A helical surface that mixes hydrophobic side chains with many lysines poses a double problem: a binder has to cover the greasy parts without stripping water from charges it cannot pair. The target here was such a surface, on a DUF2573 family protein from Bacillaceae (possibly one domain of it), and the binder was an antibody Fv.

Target sequence: MDEFEQEFERFVQKYAELLTGDSSTEVLRKVKLFSLYSHISKTMPDLAKHWMADNPDAKLQIKQIFDELQTLNREHKQKDQS

Starting Fv: VH: QVQLQESGPGLVKPSETLSLTCTVSGGSILTGNVDWGWIRQPPGKGLEWIGSINHILGTNYNPSLKSRVTISVDTSKNQFSLKMNSMTAADTAVYYCARLDHVPYEGFPLLTISIMLYWGQGTLVTVSS VL: QSALTQPPSVSGAPGQRVAISCTGSSADIDDIRIFHWYQQLPRTAPKLLIYGGSERPSGVPDRFSGSQSGTSASLVITGLQPEDEADYFCQSYDLLAVLNVFGTGTKVTVL

The predicted pose of the binder on its target:
């Protein structure tokens, strides 16, 4: 991984930490996954619909990732706001 | 202040094509992070989603209407349009255009939802022989 | 596609509390379902009242509140006023199905 890619990875890691309060690689992976899925679903909804139809187990997995990240974000924001 | 105004014929014959235009003022049709939508309401009844268009990302249609509906943008006139084929008496309704603003769901930045914050006044379209 | 079910009408005296239910099918509990509410005064376009389950746009009084759970949502109006007499529609958006559905509508009457 070159120097630019390492700096960008640190940038994305900081974003995930600010969003969730969690610095683990598992949470970072979930932030990347959901961010990309959410963007694709908005920008190419027919692609997202077709992929979901071909991958029926994915719906539950994406929902579980969303629920986890939303919970982490909500709890992190509440800790920062006394 | 963004304003939307529907225009088009108030009367359409059965089996013909409806063509409606929504003119956007006080803002640009090319505004980022918005979609442009059509909704209809039969007299005395509820609302029905028809579809929307984003000028970069394309269209999203109600599956039950998809085979008859085309939504398009004319950037030079700051307008978007609805075309609906094969009209029947069941398609008699007030037709609304709307701007769909993208906002974070519960302040969660990774999920953006579309809300219909700006609506046109509506135009009645009657399908009659 | 099933419409969201709402009571056809509810009524209350000025100052009272009314609640409007909005019930969707339980068949798609694995989706991320998000609810919105609209107020429609006579002979006018609908107006966004509540979005994202519970958020109020600027200019909507805090006597309007919304909540959602699973396949259902609720709109509550406290301190009911004569100007609240209108039709109220819920709407759901299913994120994974990319599907918008409106409710059947509820007429609120102020006695």

All structures and effects on binding were computed rather than measured, each verdict reflecting how a structure prediction model rated the interface. Numbering runs sequentially along each chain, not by an antibody scheme.

The first candidate combined heavy-chain L57F and L110F. L57, in CDR-H2, had rested against target K42 and T43, while L110, in CDR-H3, had touched target Y15, L19 and F34 and made a backbone hydrogen bond to S38. Predicted binding was essentially unchanged, and the starting design remained the parent sequence. F57 kept only T43, and F110 lay against target Y15, L19, T20 and V31. The site seemed to accommodate larger hydrophobic groups without rewarding them.

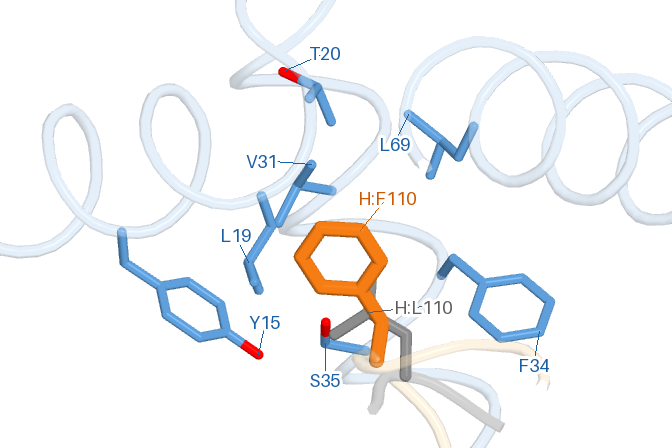
Heavy-chain L110F near target Y15, L19, T20, V31 and F34, with the old side chain gray, the new one orange and target residues blue. These views use one predicted model apiece and draw its polar contacts as dashes; the description keeps to bonds found in a majority of the models.

Heavy-chain Y105L replaced a CDR-H3 ring that had leaned on target F66. This candidate came out behind in the prediction and was dropped. The leucine found no lasting partner, and neighboring heavy-chain E106 lost its hydrogen bond to target Q70 and its salt bridge with R74. The tyrosine may have helped to position this stretch of the loop.

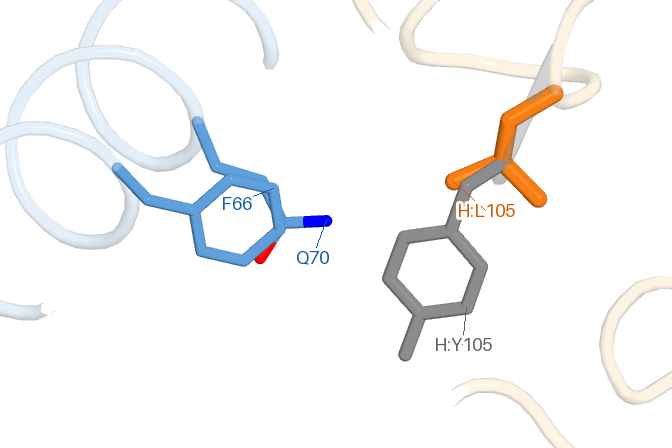
Heavy-chain Y105L with target F66 and Q70.

Heavy-chain L57T and L110Y revisited the leucine beside target K42 and T43 and the one beside Y15, L19 and F34. Predicted binding was reduced, so neither mutation was kept. T57 touched T43, and Y110 reached only Y15 and L19. Since phenylalanine had been tolerated at 110, the added hydroxyl may have suited this hydrophobic patch poorly, although the threonine could also have been responsible.

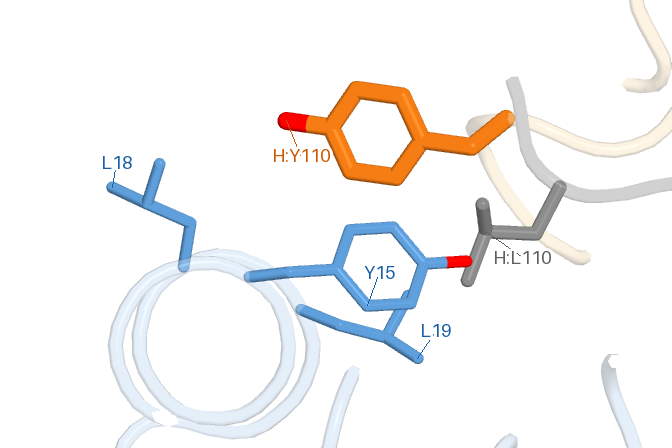
Heavy-chain L110Y with target Y15, L18 and L19, the old binder superimposed on the new pose.

In CDR-L1, light-chain D30G and I32F altered an aspartate lying against target K59 and an isoleucine against K63 and F66. The prediction was about level, and the parent sequence stood. F32 kept the isoleucine's partners, G30 only grazed the target, and light-chain D94 gained a salt bridge with K59. Small gains and losses may have cancelled.

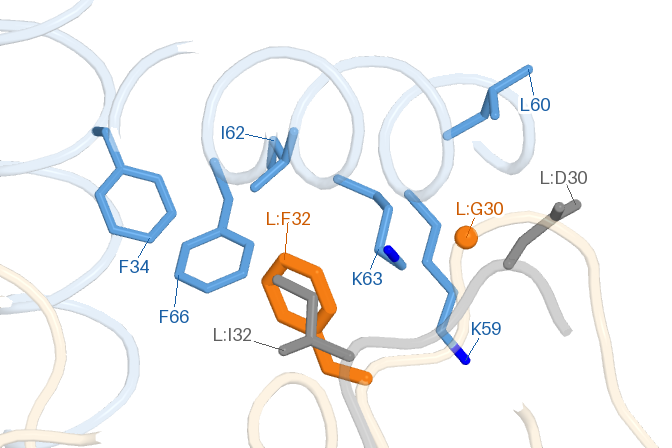
Light-chain I32F and D30G with target K59, L60, K63 and F66.

Heavy-chain L110E, made alone, put a carboxylate where leucine had met target Y15, L19 and F34. The result was a predicted loss, and the leucine stayed. E110 still touched L19 and formed a hydrogen bond to target N73, but it had left both aromatic rings. The new polar bond probably could not repay the lost hydrophobic burial.

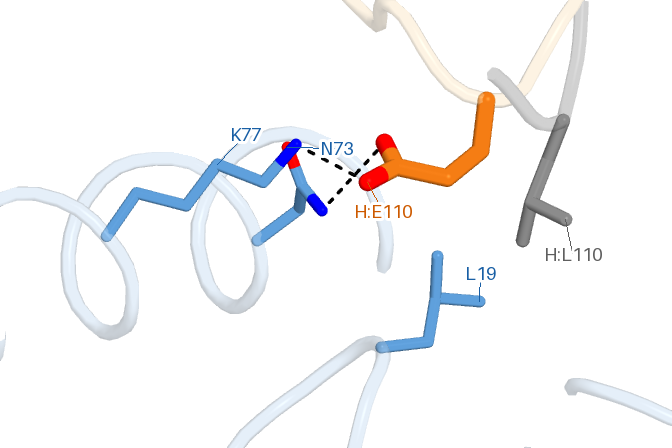
Heavy-chain L110E with target L19, N73 and K77, the old binder superimposed on the new pose.

Heavy-chain F108K changed a CDR-H3 residue nestled among target L19, F66, L69, Q70 and N73. It was predicted to diminish binding sharply and was discarded. The model could no longer place the antibody reliably, so no new contacts could be read. A likely cause was the cost of taking a charged amine out of water and into largely nonpolar surroundings.

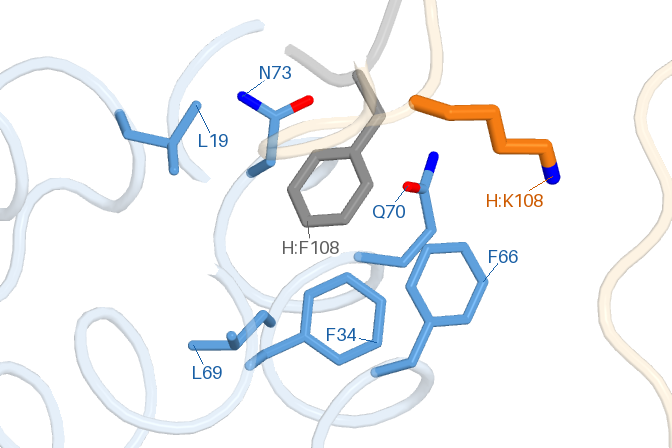
Heavy-chain F108K with target L19, F34, F66, L69, Q70 and N73.

The next candidate paired heavy-chain F108D, at that same site, with heavy-chain T59D, at a CDR-H2 position that had only brushed target P45. It was a far poorer predicted binder and was set aside. Again no trustworthy pose emerged. The effect of T59D could not be separated, but large losses with either charge at 108 suggested a need for a hydrophobic side chain there.

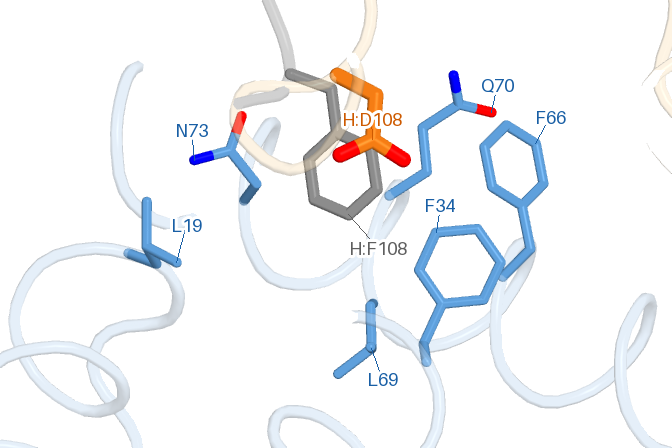
Heavy-chain F108D with target L19, F34, F66, L69, Q70 and N73.

Heavy-chain H102D exchanged a CDR-H3 histidine that had scarcely reached target K42. Predicted binding was improved, and this candidate became the parent sequence. D102 formed a salt bridge with K42, plausibly the source of the gain, since a carboxylate complements lysine better than a mostly neutral histidine does. Elsewhere, heavy-chain N60 gained a hydrogen bond to target K49, while heavy-chain E106 lost its links to target Q70 and R74.

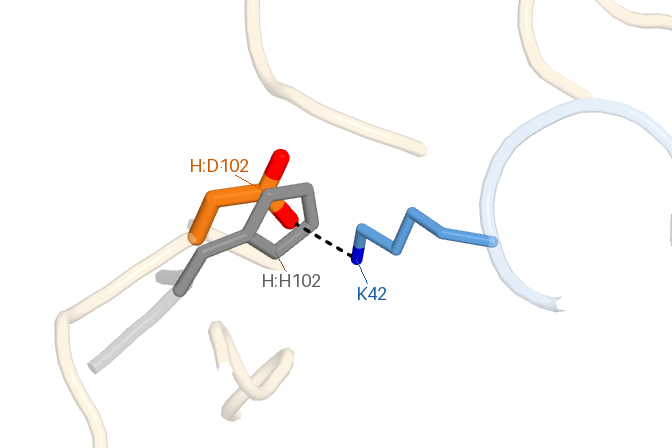
Heavy-chain H102D with target K42.

Light-chain A97G removed a methyl group from a CDR-L3 residue in marginal contact with target K49. The candidate fell behind the new parent sequence in the prediction and was not retained. G97 made no stable contact, and the bond from heavy-chain N60 to K49 disappeared. So faint an original contact explained little; glycine may have made the loop too flexible.

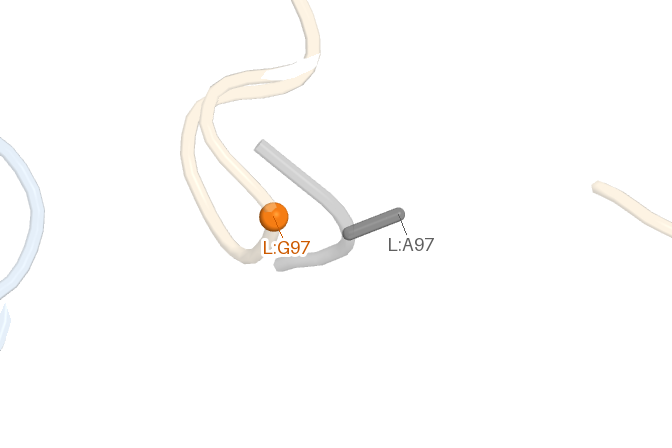
Light-chain A97G, with no target residue near enough to be drawn.

One position along, light-chain V98L lengthened a side chain that had rested on target K49. Predicted binding hardly moved, and valine was kept. L98 touched target P45 as well as K49, but the extra contact apparently added little.

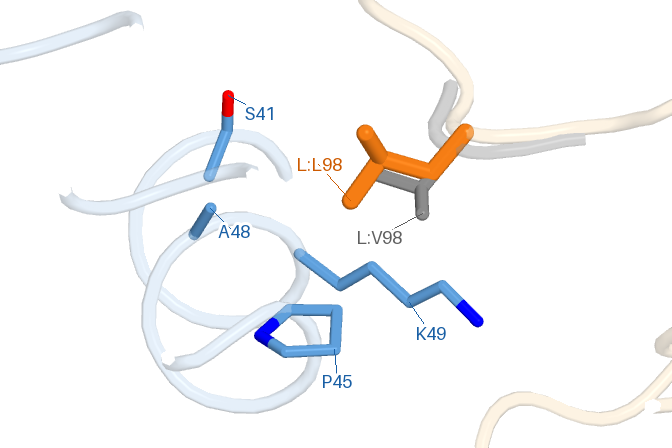
Light-chain V98L with target S41, P45, A48 and K49.

Light-chain D31W and V98Q came together. D31, in CDR-L1, had formed a salt bridge with target K59, and V98 had lain against K49. The pair brought a predicted loss and was not carried forward. W31 still touched K59 but could not pair with its charge, Q98 spread over target S41, P45 and K49, and heavy-chain N60 lost its bond to K49. The bulky tryptophan, the polar glutamine or both could have been at fault.

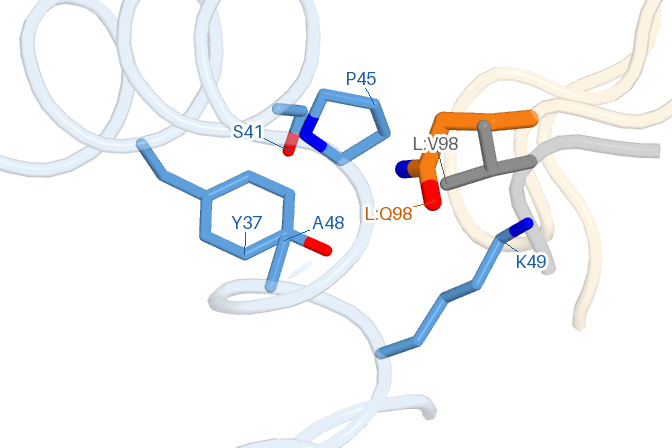
Light-chain V98Q with target Y37, S41, P45, A48 and K49.

Another candidate joined heavy-chain F108L to light-chain D31S. In the parent sequence, F108 had touched target F34, F66, L69, Q70 and N73, and D31 had paired with K59. The combination came out ahead in the prediction, and both mutations entered the parent sequence. L108 settled among target L19, F34, F66 and L69, all hydrophobic, while S31 only skimmed K59 and K63. Heavy-chain Y105 regained target F66, and heavy-chain E106 formed a salt bridge with K77. Leucine may have fitted the pocket more comfortably, though neither mutation was tested alone. The salt bridge from position 31 was evidently dispensable in this setting.

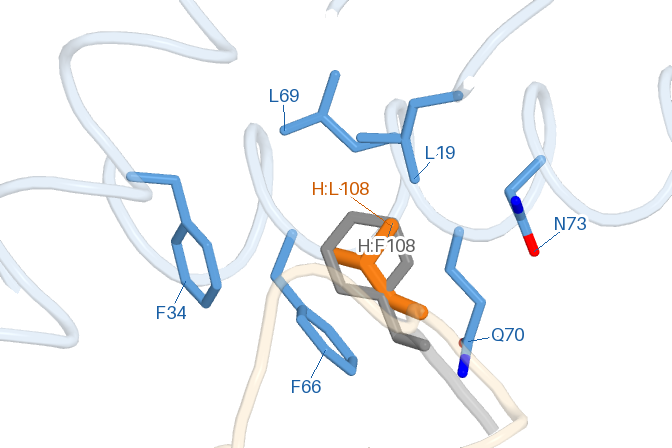
Heavy-chain F108L with target L19, F34, F66, L69, Q70 and N73.

Heavy-chain G58S added a small polar side chain at a CDR-H2 position with no consistent target contact. It was predicted to boost binding and was adopted. S58 hydrogen-bonded to the backbone of target T43, as heavy-chain N54 now did too. Heavy-chain I56 took over from L57 against T43, and heavy-chain D35 gained a salt bridge with target K42. The serine probably helped to seat the loop so that its neighbors could engage.

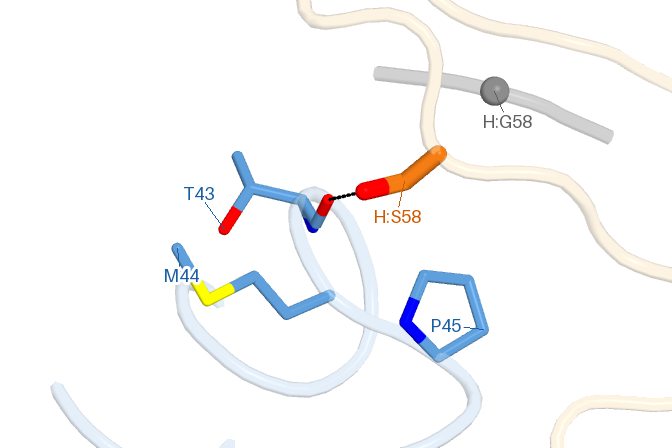
Heavy-chain G58S with target T43, M44 and P45.

Heavy-chain D35S and G107Q changed the CDR-H1 aspartate paired with target K42 and a CDR-H3 glycine whose backbone had bonded to target Q70. Predicted binding stayed about the same, and so the parent sequence was retained. S35 lost contact with the target, Q107 hydrogen-bonded to Q70, and heavy-chain N54 gained a bond to the backbone of K42. With heavy-chain D102 still present, a second carboxylate near that lysine may have been partly redundant.

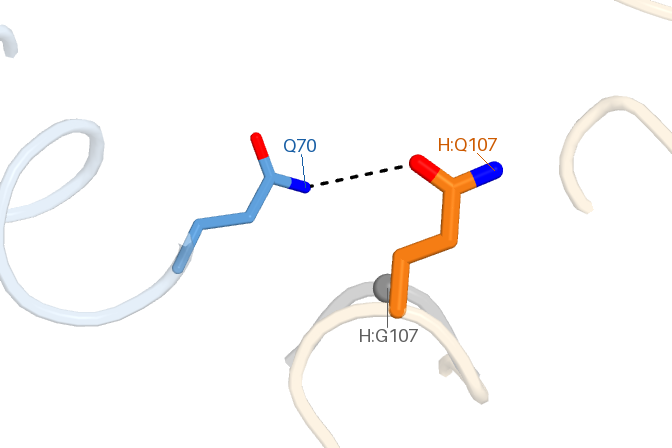
Heavy-chain G107Q with target Q70.

Heavy-chain S58Y was combined with light-chain L96R. S58 had bonded to the backbone of target T43, and L96, in CDR-L3, had sat among target Y37, M52, K59 and I62. Predicted binding was greatly reduced, and both mutations were rejected. R96 lost the leucine's packing and brought a positive charge close to K59. Y58 lay against target M44 and P45 and bonded to the backbone of D46, while the salt bridge from heavy-chain D35 to target K42 vanished. Repulsion and lost burial at 96 offered a plausible explanation, but the tyrosine may also have disturbed the polar network.

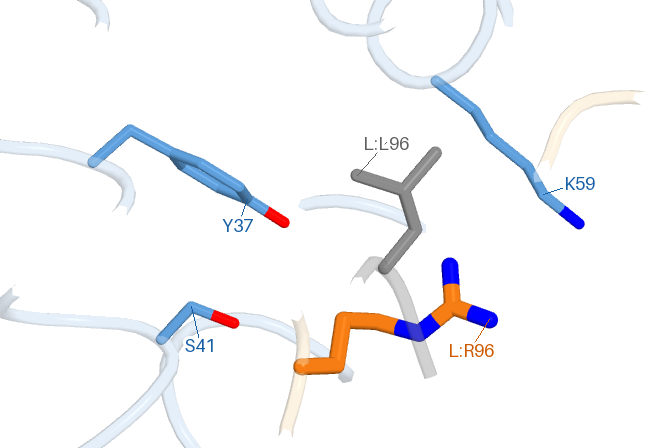
Light-chain L96R with target Y37, S41 and K59, the old binder superimposed on the new pose.

The best design overall carried heavy-chain G58S, H102D and F108L with light-chain D31S. It was a far better predicted binder than the start, with a confidently modelled interface.

Final Fv: VH: QVQLQESGPGLVKPSETLSLTCTVSGGSILTGNVDWGWIRQPPGKGLEWIGSINHILSTNYNPSLKSRVTISVDTSKNQFSLKMNSMTAADTAVYYCARLDDVPYEGLPLLTISIMLYWGQGTLVTVSS VL: QSALTQPPSVSGAPGQRVAISCTGSSADIDSIRIFHWYQQLPRTAPKLLIYGGSERPSGVPDRFSGSQSGTSASLVITGLQPEDEADYFCQSYDLLAVLNVFGTGTKVTVL

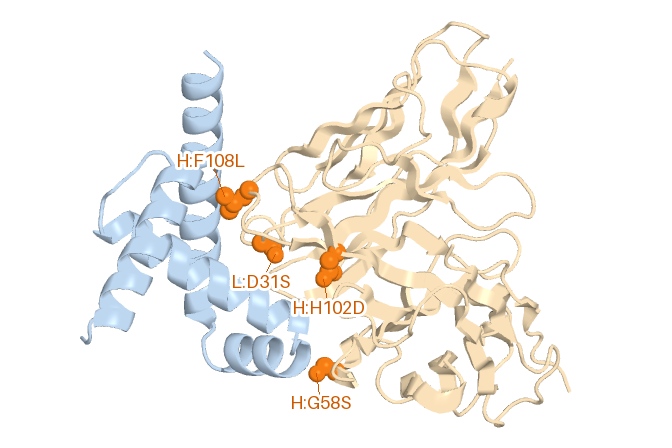
The final complex, with the target pale blue, the binder pale orange and side chains that differ from the start as orange spheres.

Taken together, the predictions favored hydrophobic CDR-H3 side chains on the patch formed by target Y15, L19, F34, F66 and L69: leucine at heavy-chain 108 and 110, supported by tyrosine at 105. Light-chain I32 also covered target F66, and light-chain L96 lay against target Y37, M52 and I62. Around target K42 and T43 the preference was polar, with aspartate at heavy-chain 102 to pair with the lysine and a small hydrogen-bonding serine at heavy-chain 58 to meet the backbone.

The predictions argued against charge at heavy-chain 108 or 110, against trading the ring at heavy-chain 105 for leucine, against glycine at light-chain 97, and probably against a positive charge at light-chain 96 near target K59. Simply enlarging hydrophobic residues brought no predicted gain. What the model favored was a nonpolar fit on the greasy patch, with charges and hydrogen-bonding groups placed where the target offered a partner.